The target is the DUF3426 domain-containing protein from Meiothermus.

Target sequence: MRLGALILGIFFWLGLGQAQGVVYKLRVTEWSCTPSAGVMIARGTVVNQSGQTLHNVRVNLRVVDKVVTTVNGVPNRRVYGTNSAPIAERSLANGASSRFEVRVRPAQLQGTQCQLWFRSPDIVQIPTRVPGQ

Starting nanobody, numbered sequentially along its chain: QVQLVESGGGLVQAGGSLRLSCAASGFTFDILFIAWFRRAPGKEREFVAAIEWNDGRTFYTDSVKGRFTISRDHAKNTVSLQMNSLRPEDTAVYYCATLRPNSVPAYWGQGTRVTVSA

Backbone model:
């Protein structure tokens, strides 16, 4: 990826050095996903950086295989459980943070990992930066 | 409802490059992978490349490894396929598809035609 240092009047190379100029609307600042008595519990903090107040945001948790496999050459992860929950703040102002917690009792705990994503009634999948994802 | 819209196809000479794009909208939660498939004239649809939506891990069929690069933009809900060093055998209609958990294909785009001339 060493295209050299091209300085053009408009924009250099194929735009690869400019990460599309798009900013995530939510940012998870910290989170963990730990088992307790057969239940995976995801907890953390999310910050709204969208420029507007977001309402009725929900966190979604998916427990999946840690290791990707293939089926007829196509990649696969099995899913062992999913759940969603509202974040703690019903209305999340721009710049504000909220706690979240969501739990799922997956069919299996061993060999799994947690994945998070966020939605609202208006935005099916809110662009969110999640550490470790 | 989920909609996938491919773009970027066209006619290119062997050795050239094209960049395909897949814009996802509508029902996009539970997407595990977004993938590209292709169908050459007279052949069945075959897997080309996939990217895991959450973790960004990539997978390629052997014939395109090192020449094609799949990438995603979480903020724009798009997936791109950069195709370099194109060969006539890469000629096909390229389809974007979502893979649901447990490898269940769920939604397909309409396809974009790529023609590589000798």
């Amino acid at each position: 990826m060493r295209l050299g240092a091209l300085i053009l009047g408009i924009f250099f190379w194929l735009g690869l050095g400019q990460a599309q100029g798009v900013v995530y609307k939510l940012r998870v600042t910290e989170w963990s996903c730990t088992p307790s008595a057969g239940v995976m519990i995801a907890r953390g903090t999310v910050v709204n950086q969208s420029g507007q107040t977001l309402h009725n945001v929900r966190v979604n948790l998916r427990v999946v295989d840690k290791v990707v496999t293939t089926v007829n050459g196509v990649p696969n992860r099995r899913v062992y459980g999913t759940n969603s929950a509202p974040i703690a703040e019903r209305s999340l102002a721009n710049g504000a943070s909220s706690r979240f917690e969501v739990r799922v009792r997956p069919a299996q705990l061993q060999g799994t990992q947690c994945q998070l994503w966020f939605r609202s009634p208006d935005i099916v999948q809110i662009p969110t930066r999640v550490p470790g994802q | 409802q989920v909609q996938l819209v491919e773009s970027g196809g066209g006619l290119v000479q062997a050795g050239g490059s094209l960049r395909l794009s897949c814009a996802a909208s509508g029902f996009t939660f539970d997407i595990l992978f977004i993938a590209w498939f292709r169908r050459a004239p007279g052949k069945e649809r075959e897997f080309v490349a996939a990217i895991e939506w959450n973790d960004g891990r990539t997978f390629y069929t052997d014939s395109v490894k090192g020449r094609f690069t799949i990438s995603r933009d979480h903020a724009k809900n798009t997936v791109s396929l950069q195709m370099n060093s194109l060969r006539p055998e890469d000629t096909a209609v390229y389809y974007c598809a979502t893979l649901r958990p447990n490898s269940v294909p769920a939604y397909w785009g309409q396809g974009t035609r790529v023609t590589v001339s000798a």

All structures here were modeled, and the binding outcomes are predictions drawn from them, not measurements.

## Step 1: F27V

F27, in the binder's CDR1, only grazed target V124. The model said F27V left the interface essentially intact. The valine brushed target V124 and Q125, suggesting that the ring had contributed little at this peripheral position. The starting design remained the parent sequence, the best so far and the base for the next replacement.

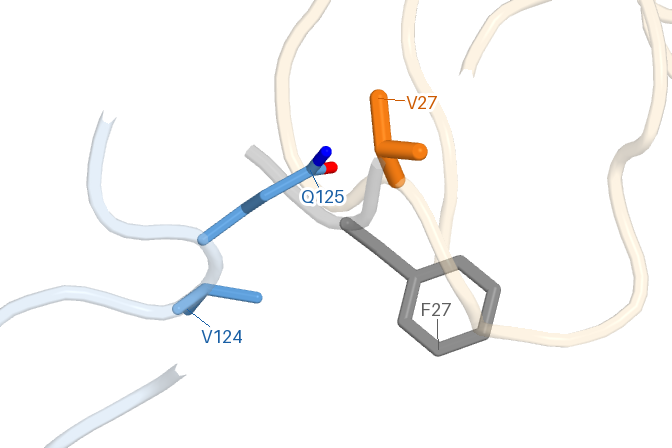
F27V beside target V124 and Q125, with the old side chain gray, the new one orange and target residues blue. Each close-up shows one of several predicted models, with close polar atoms joined by dashes; some don't hold up in repeat predictions, and the text doesn't count them.

## Step 2: A50I

A50I enlarged a CDR2 alanine that rested against target P75. Scoring suggested far poorer binding, and the replacement was dropped. No reliable pose emerged, so there were no new contacts to inspect. Probably the branched side chain could not fit where a methyl group had met the rigid proline.

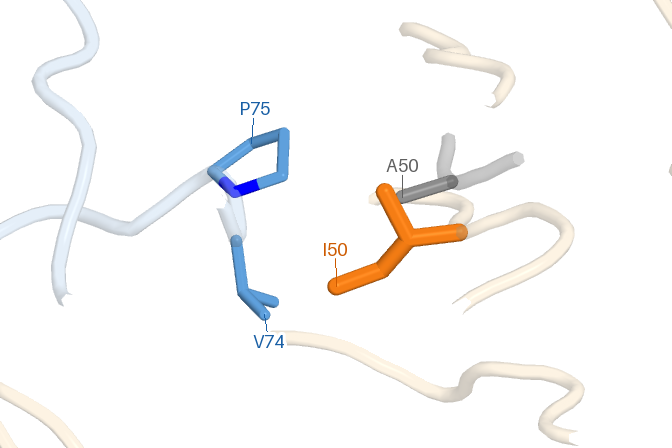
A50I with target V74 and P75.

## Step 3: T28R

T28R put a long, positive side chain in place of a CDR1 threonine that lightly touched target V124. Relative to the parent sequence, it seemed to leave predicted complex formation unaffected. The arginine merely skimmed target Q125 and apparently found no partner for its charge. T28 stayed.

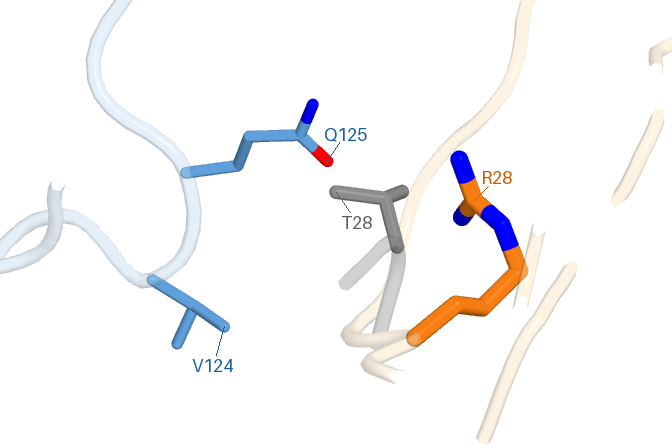
T28R near target V124 and Q125.

## Step 4: N102D

In CDR3, binder N102 hydrogen-bonded to the backbone of target V79. Following N102D, the target was expected to be bound about as well as before. The aspartate lost that bond, while its own backbone bonded to target N76. Nearby contacts also rearranged, perhaps balancing the loss, and the replacement was not kept.

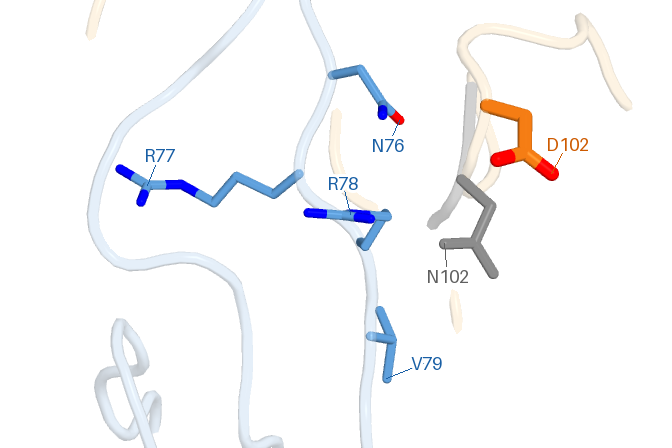
N102D alongside target N76, R77, R78 and V79.

## Step 5: E52D

E52, in the binder's CDR2, lay against target R77, formed a salt bridge with it and hydrogen-bonded to target Q115. According to the model, E52D strengthened the interface, and it entered the parent sequence.

Although one methylene shorter, aspartate kept both the salt bridge and the hydrogen bond. Binder F33 now leaned on target R77 in place of N76, and the backbone of binder I31 bonded to target R62. The shorter acid may have let its neighbors settle closer without sacrificing the charge pairing.

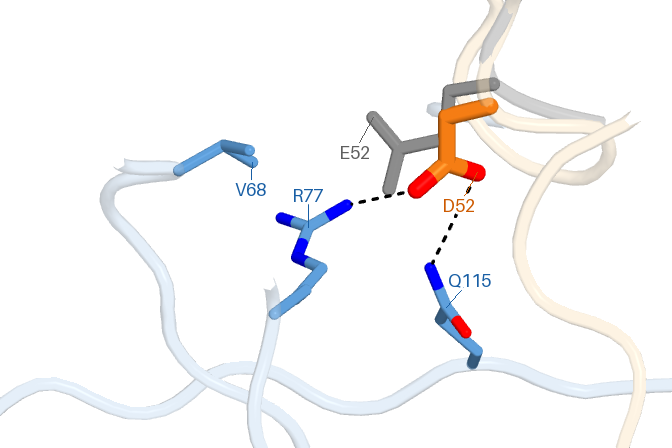
E52D with target V68, R77 and Q115.

## Step 6: F29S and L32I

Two CDR1 replacements came together, F29S and L32I. In the parent sequence, F29 lay against target W117 and bonded through its backbone to target R62, while L32 contacted target R62, R77 and V79. Scoring the pair suggested better binding, and both were carried forward.

S29 preserved the phenylalanine's contacts, I32 kept target R77 and V79, and binder framework residue A75 gained a contact with target V23. A less bulky loop may have seated more easily, but neither replacement was tested alone, so the credit could not be divided.

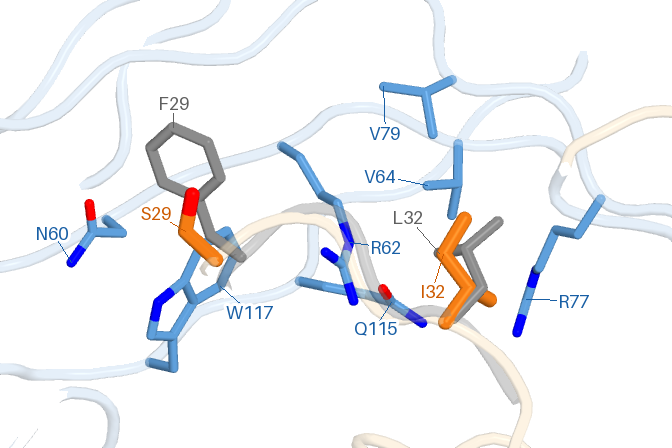
F29S and L32I among target residues including R62, R77, V79 and W117.

## Step 7: N54I

By now binder N54, in CDR2, hydrogen-bonded to target R62 and rested on target Q115. Relative to the parent sequence, N54I seemed to favor complex formation in the model, and it was adopted. Isoleucine gave up the hydrogen bond but lay against both Q115 and W117 of the target. Covering the tryptophan with a nonpolar side chain was plausibly worth more than the polar contact.

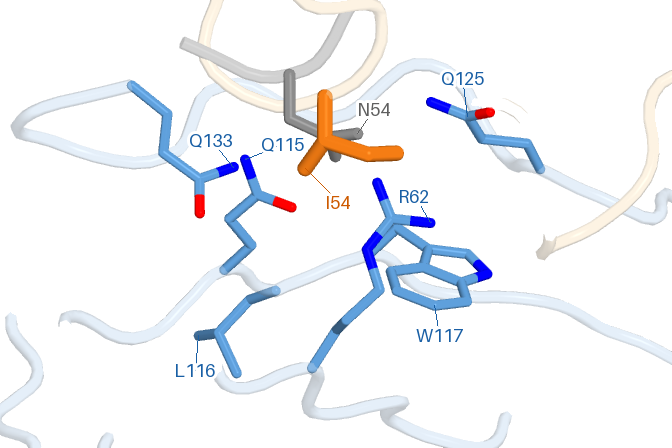
N54I with target R62, Q115, W117 and their neighbors.

## Step 8: F33K

F33K swapped lysine for a CDR1 ring that spanned target P75, N76 and R77. Following this replacement, the target was predicted to be bound far worse than by the parent sequence, so F33 stayed. The complex could not be placed with confidence. A likely difficulty was the loss of a broad nonpolar surface, compounded by a positive charge near target R77.

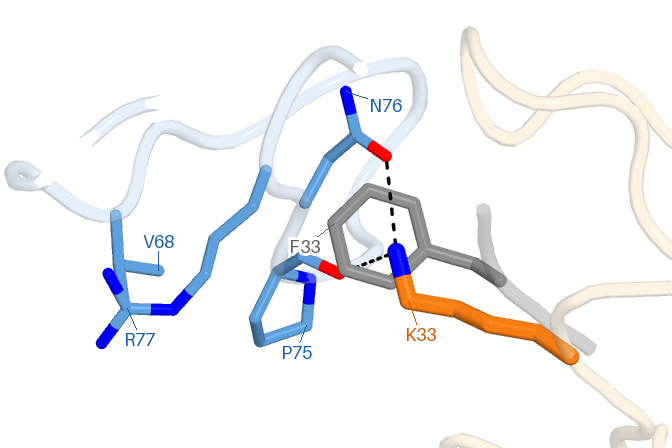
F33K facing target V68, P75, N76 and R77.

## Step 9: F59V and S103I

This step combined F59V in CDR2 with S103I in CDR3. Binder F59 had covered target V68 and P75. Binder S103 had touched target V74, hydrogen-bonded to the target backbone at V74 and P75, and bonded through its own backbone to target N76. The model said the pair left the interface about as strong, and neither was kept.

V59 reached the same partners as the ring, whereas I103 traded the hydrogen bonds for packing against target V71 and N76. Packing may have compensated for the polar losses, though opposing effects of the two replacements could not be excluded.

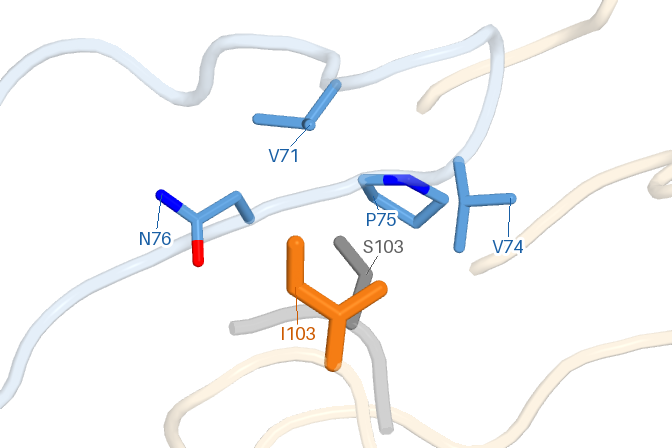
S103I beside target V71, V74, P75 and N76.

## Step 10: W53F

Binder W53, in CDR2, hydrogen-bonded to target Q125. Scoring W53F suggested much poorer binding, and the tryptophan was retained.

Phenylalanine, which lacks the indole NH, made no stable contact with the target, and the pose shifted. Binder T28 and S29 picked up target Q125, but binder D52 lost its bond to target Q115 and binder I54 came off target W117. The tryptophan therefore appeared to help hold CDR2 in register, through its hydrogen bond, its size or both.

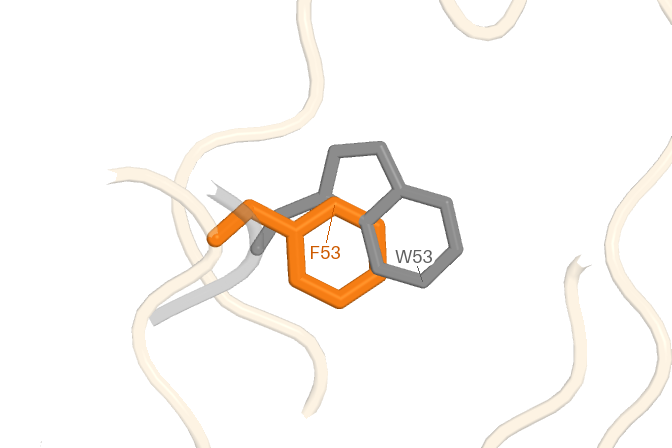
W53F, with the old binder laid onto the new pose and no target residue close enough to draw.

## Step 11: F33M and S103N

F33M and S103N both altered binder residues facing one target segment: F33 lay across P75 to R77, and S103 hydrogen-bonded along V74 to N76. Compared with the parent sequence, the pair seemed to make little difference to predicted complex formation, and it was set aside.

M33 still contacted target P75 and R77, and N103 lay along target V74, P75 and N76 without the serine's hydrogen bonds. Set against the lysine result, this hinted that position 33 needed nonpolar bulk more than aromaticity, although methionine was not tried alone.

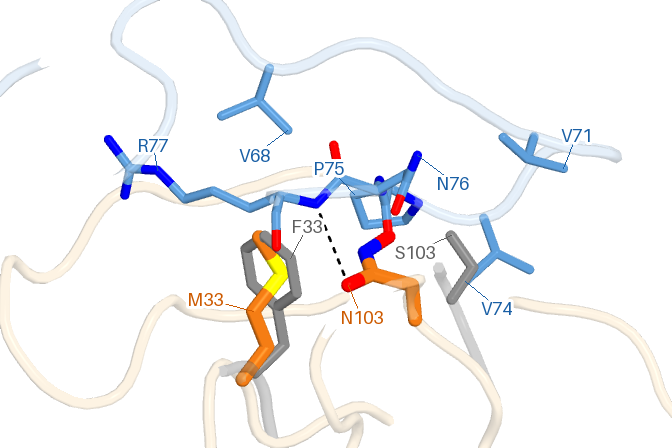
F33M and S103N with target V68, V71 and V74 through R77.

## Step 12: I54D

I54D placed an acid where the binder's isoleucine met target Q115 and W117. After this replacement, the target was expected to be bound far more weakly, and I54 was kept.

The aspartate did form a salt bridge with target R62, but the isoleucine's packing vanished, as did the bonds from binder I31 to target R62 and from binder W53 to target Q125. The new charge pair apparently could not repay those losses and the cost of stripping water from a carboxylate.

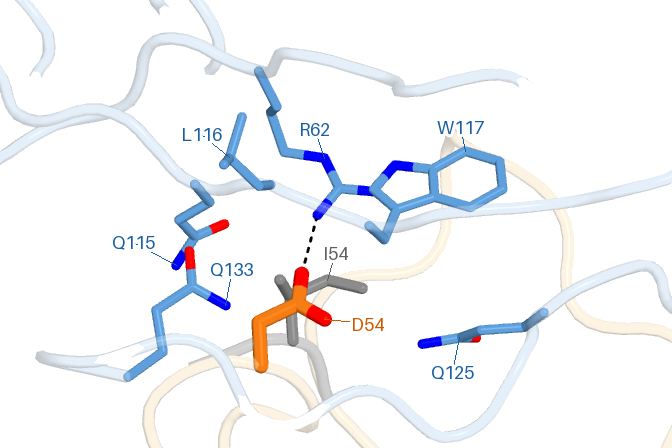
I54D amid target residues including R62, Q115, W117 and Q125.

## Step 13: D55T

Binder D55, in CDR2, formed a salt bridge with target R77, hydrogen-bonded to target Q113 and Q115, and touched target Q133. The model said D55T greatly weakened the interface, and it was discarded.

Threonine rested against target Q115 and Q133 but made none of the polar interactions, and binder D52 and I54 also lost their hold on Q115. The carboxylate probably organized a network that a neutral hydroxyl could not sustain.

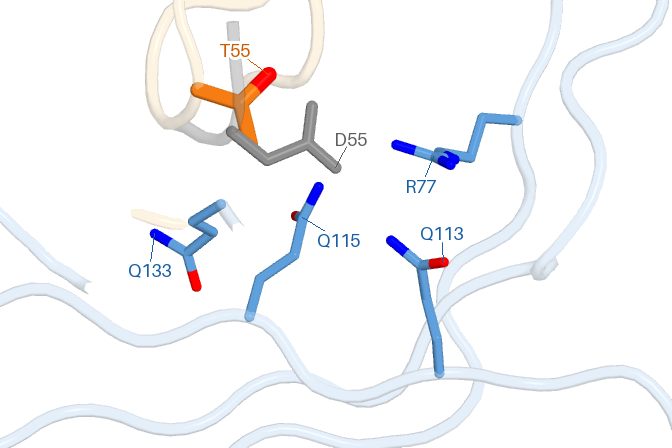
D55T with target R77, Q113, Q115 and Q133.

## Step 14: F27L

F27L revisited the CDR1 phenylalanine, now in glancing contact with target V124 and Q125. Scoring suggested essentially unchanged binding, and the parent sequence stood. Leucine just reached target V124. As with valine earlier, the side chain seemed too loosely engaged for its shape to matter.

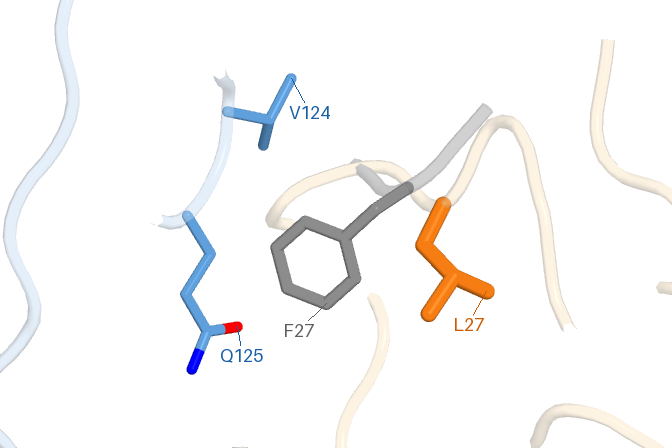
F27L next to target V124 and Q125.

## Step 15: D55Y

D55Y substituted a large aromatic residue for the binder aspartate that linked target R77, Q113 and Q115 and touched Q133. Relative to the parent sequence, it was predicted to strongly disfavor complex formation and was not retained.

Tyrosine lay against all of those residues and hydrogen-bonded to the backbone of target C114. Yet the salt bridge was gone, binder D52 again lost target Q115, and binder I54 left target W117. Together with the threonine result, this argued that extra packing could not stand in for the acid.

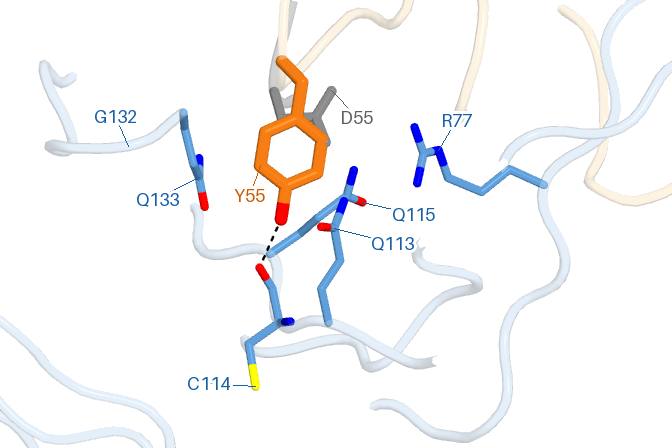
D55Y with target R77, Q113, C114, Q115, G132 and Q133.

## Step 16: I54R

I54R brought a positive charge to the binder position resting on target Q115 and W117. Following the replacement, the target was predicted to be bound about as well as by the parent sequence, which was left unchanged.

Arginine preserved that packing, hydrogen-bonded to target Q125 and bonded through its backbone to target Q133. Repulsion from nearby target R62 may have offset these gains. Since isoleucine and arginine both lay against W117, while asparagine and aspartate did not, reaching that ring seemed more important than complementing the local charge.

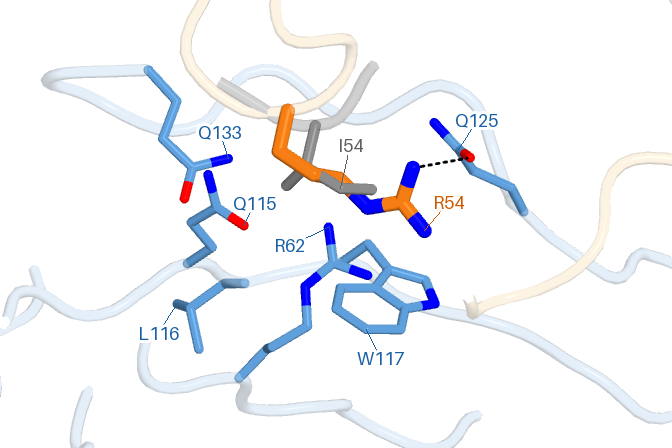
I54R with target residues including R62, Q115, W117, Q125 and Q133.

## The resulting design

The best design carried F29S, L32I, E52D and N54I. It was predicted to bind far better than the starting nanobody, with a confidently modeled interface.

Final sequence: QVQLVESGGGLVQAGGSLRLSCAASGFTSDIIFIAWFRRAPGKEREFVAAIDWIDGRTFYTDSVKGRFTISRDHAKNTVSLQMNSLRPEDTAVYYCATLRPNSVPAYWGQGTRVTVSA

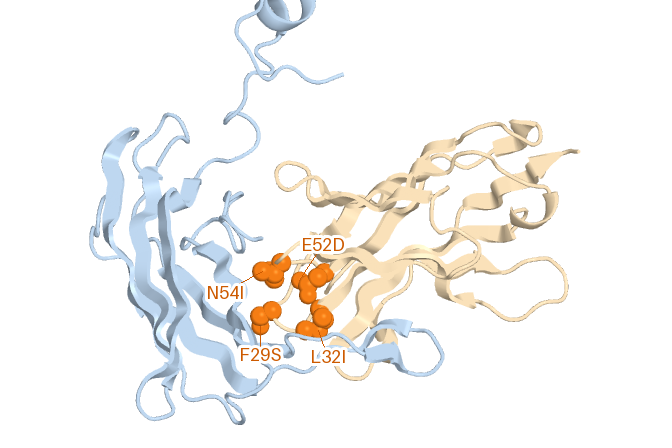
The whole final complex, with the target pale blue, the binder pale orange and side chains that differ from the start as orange spheres.

## What this target wants from a binder

The predictions favored a CDR2 with short acids at 52 and 55, paired with target R77 and hydrogen-bonded to target Q115. Between them, they favored tryptophan at 53, bonded to target Q125, and a side chain at 54 with enough hydrocarbon to lie against target W117.

Around target P75, they favored a small residue at binder position 50 and nonpolar bulk at 33. Serine at 29 and isoleucine at 32 helped as a pair. Binder positions 27, 28 and 102 tolerated what was tried without benefit, as did 59 and 103 within paired replacements.

The changes to avoid, by these predictions, were extra bulk at 50, lysine at 33, phenylalanine at 53, aspartate at 54 and loss of the acid at 55. Even a new salt bridge or broader packing went with weaker computed binding when the existing CDR2 contacts were disturbed.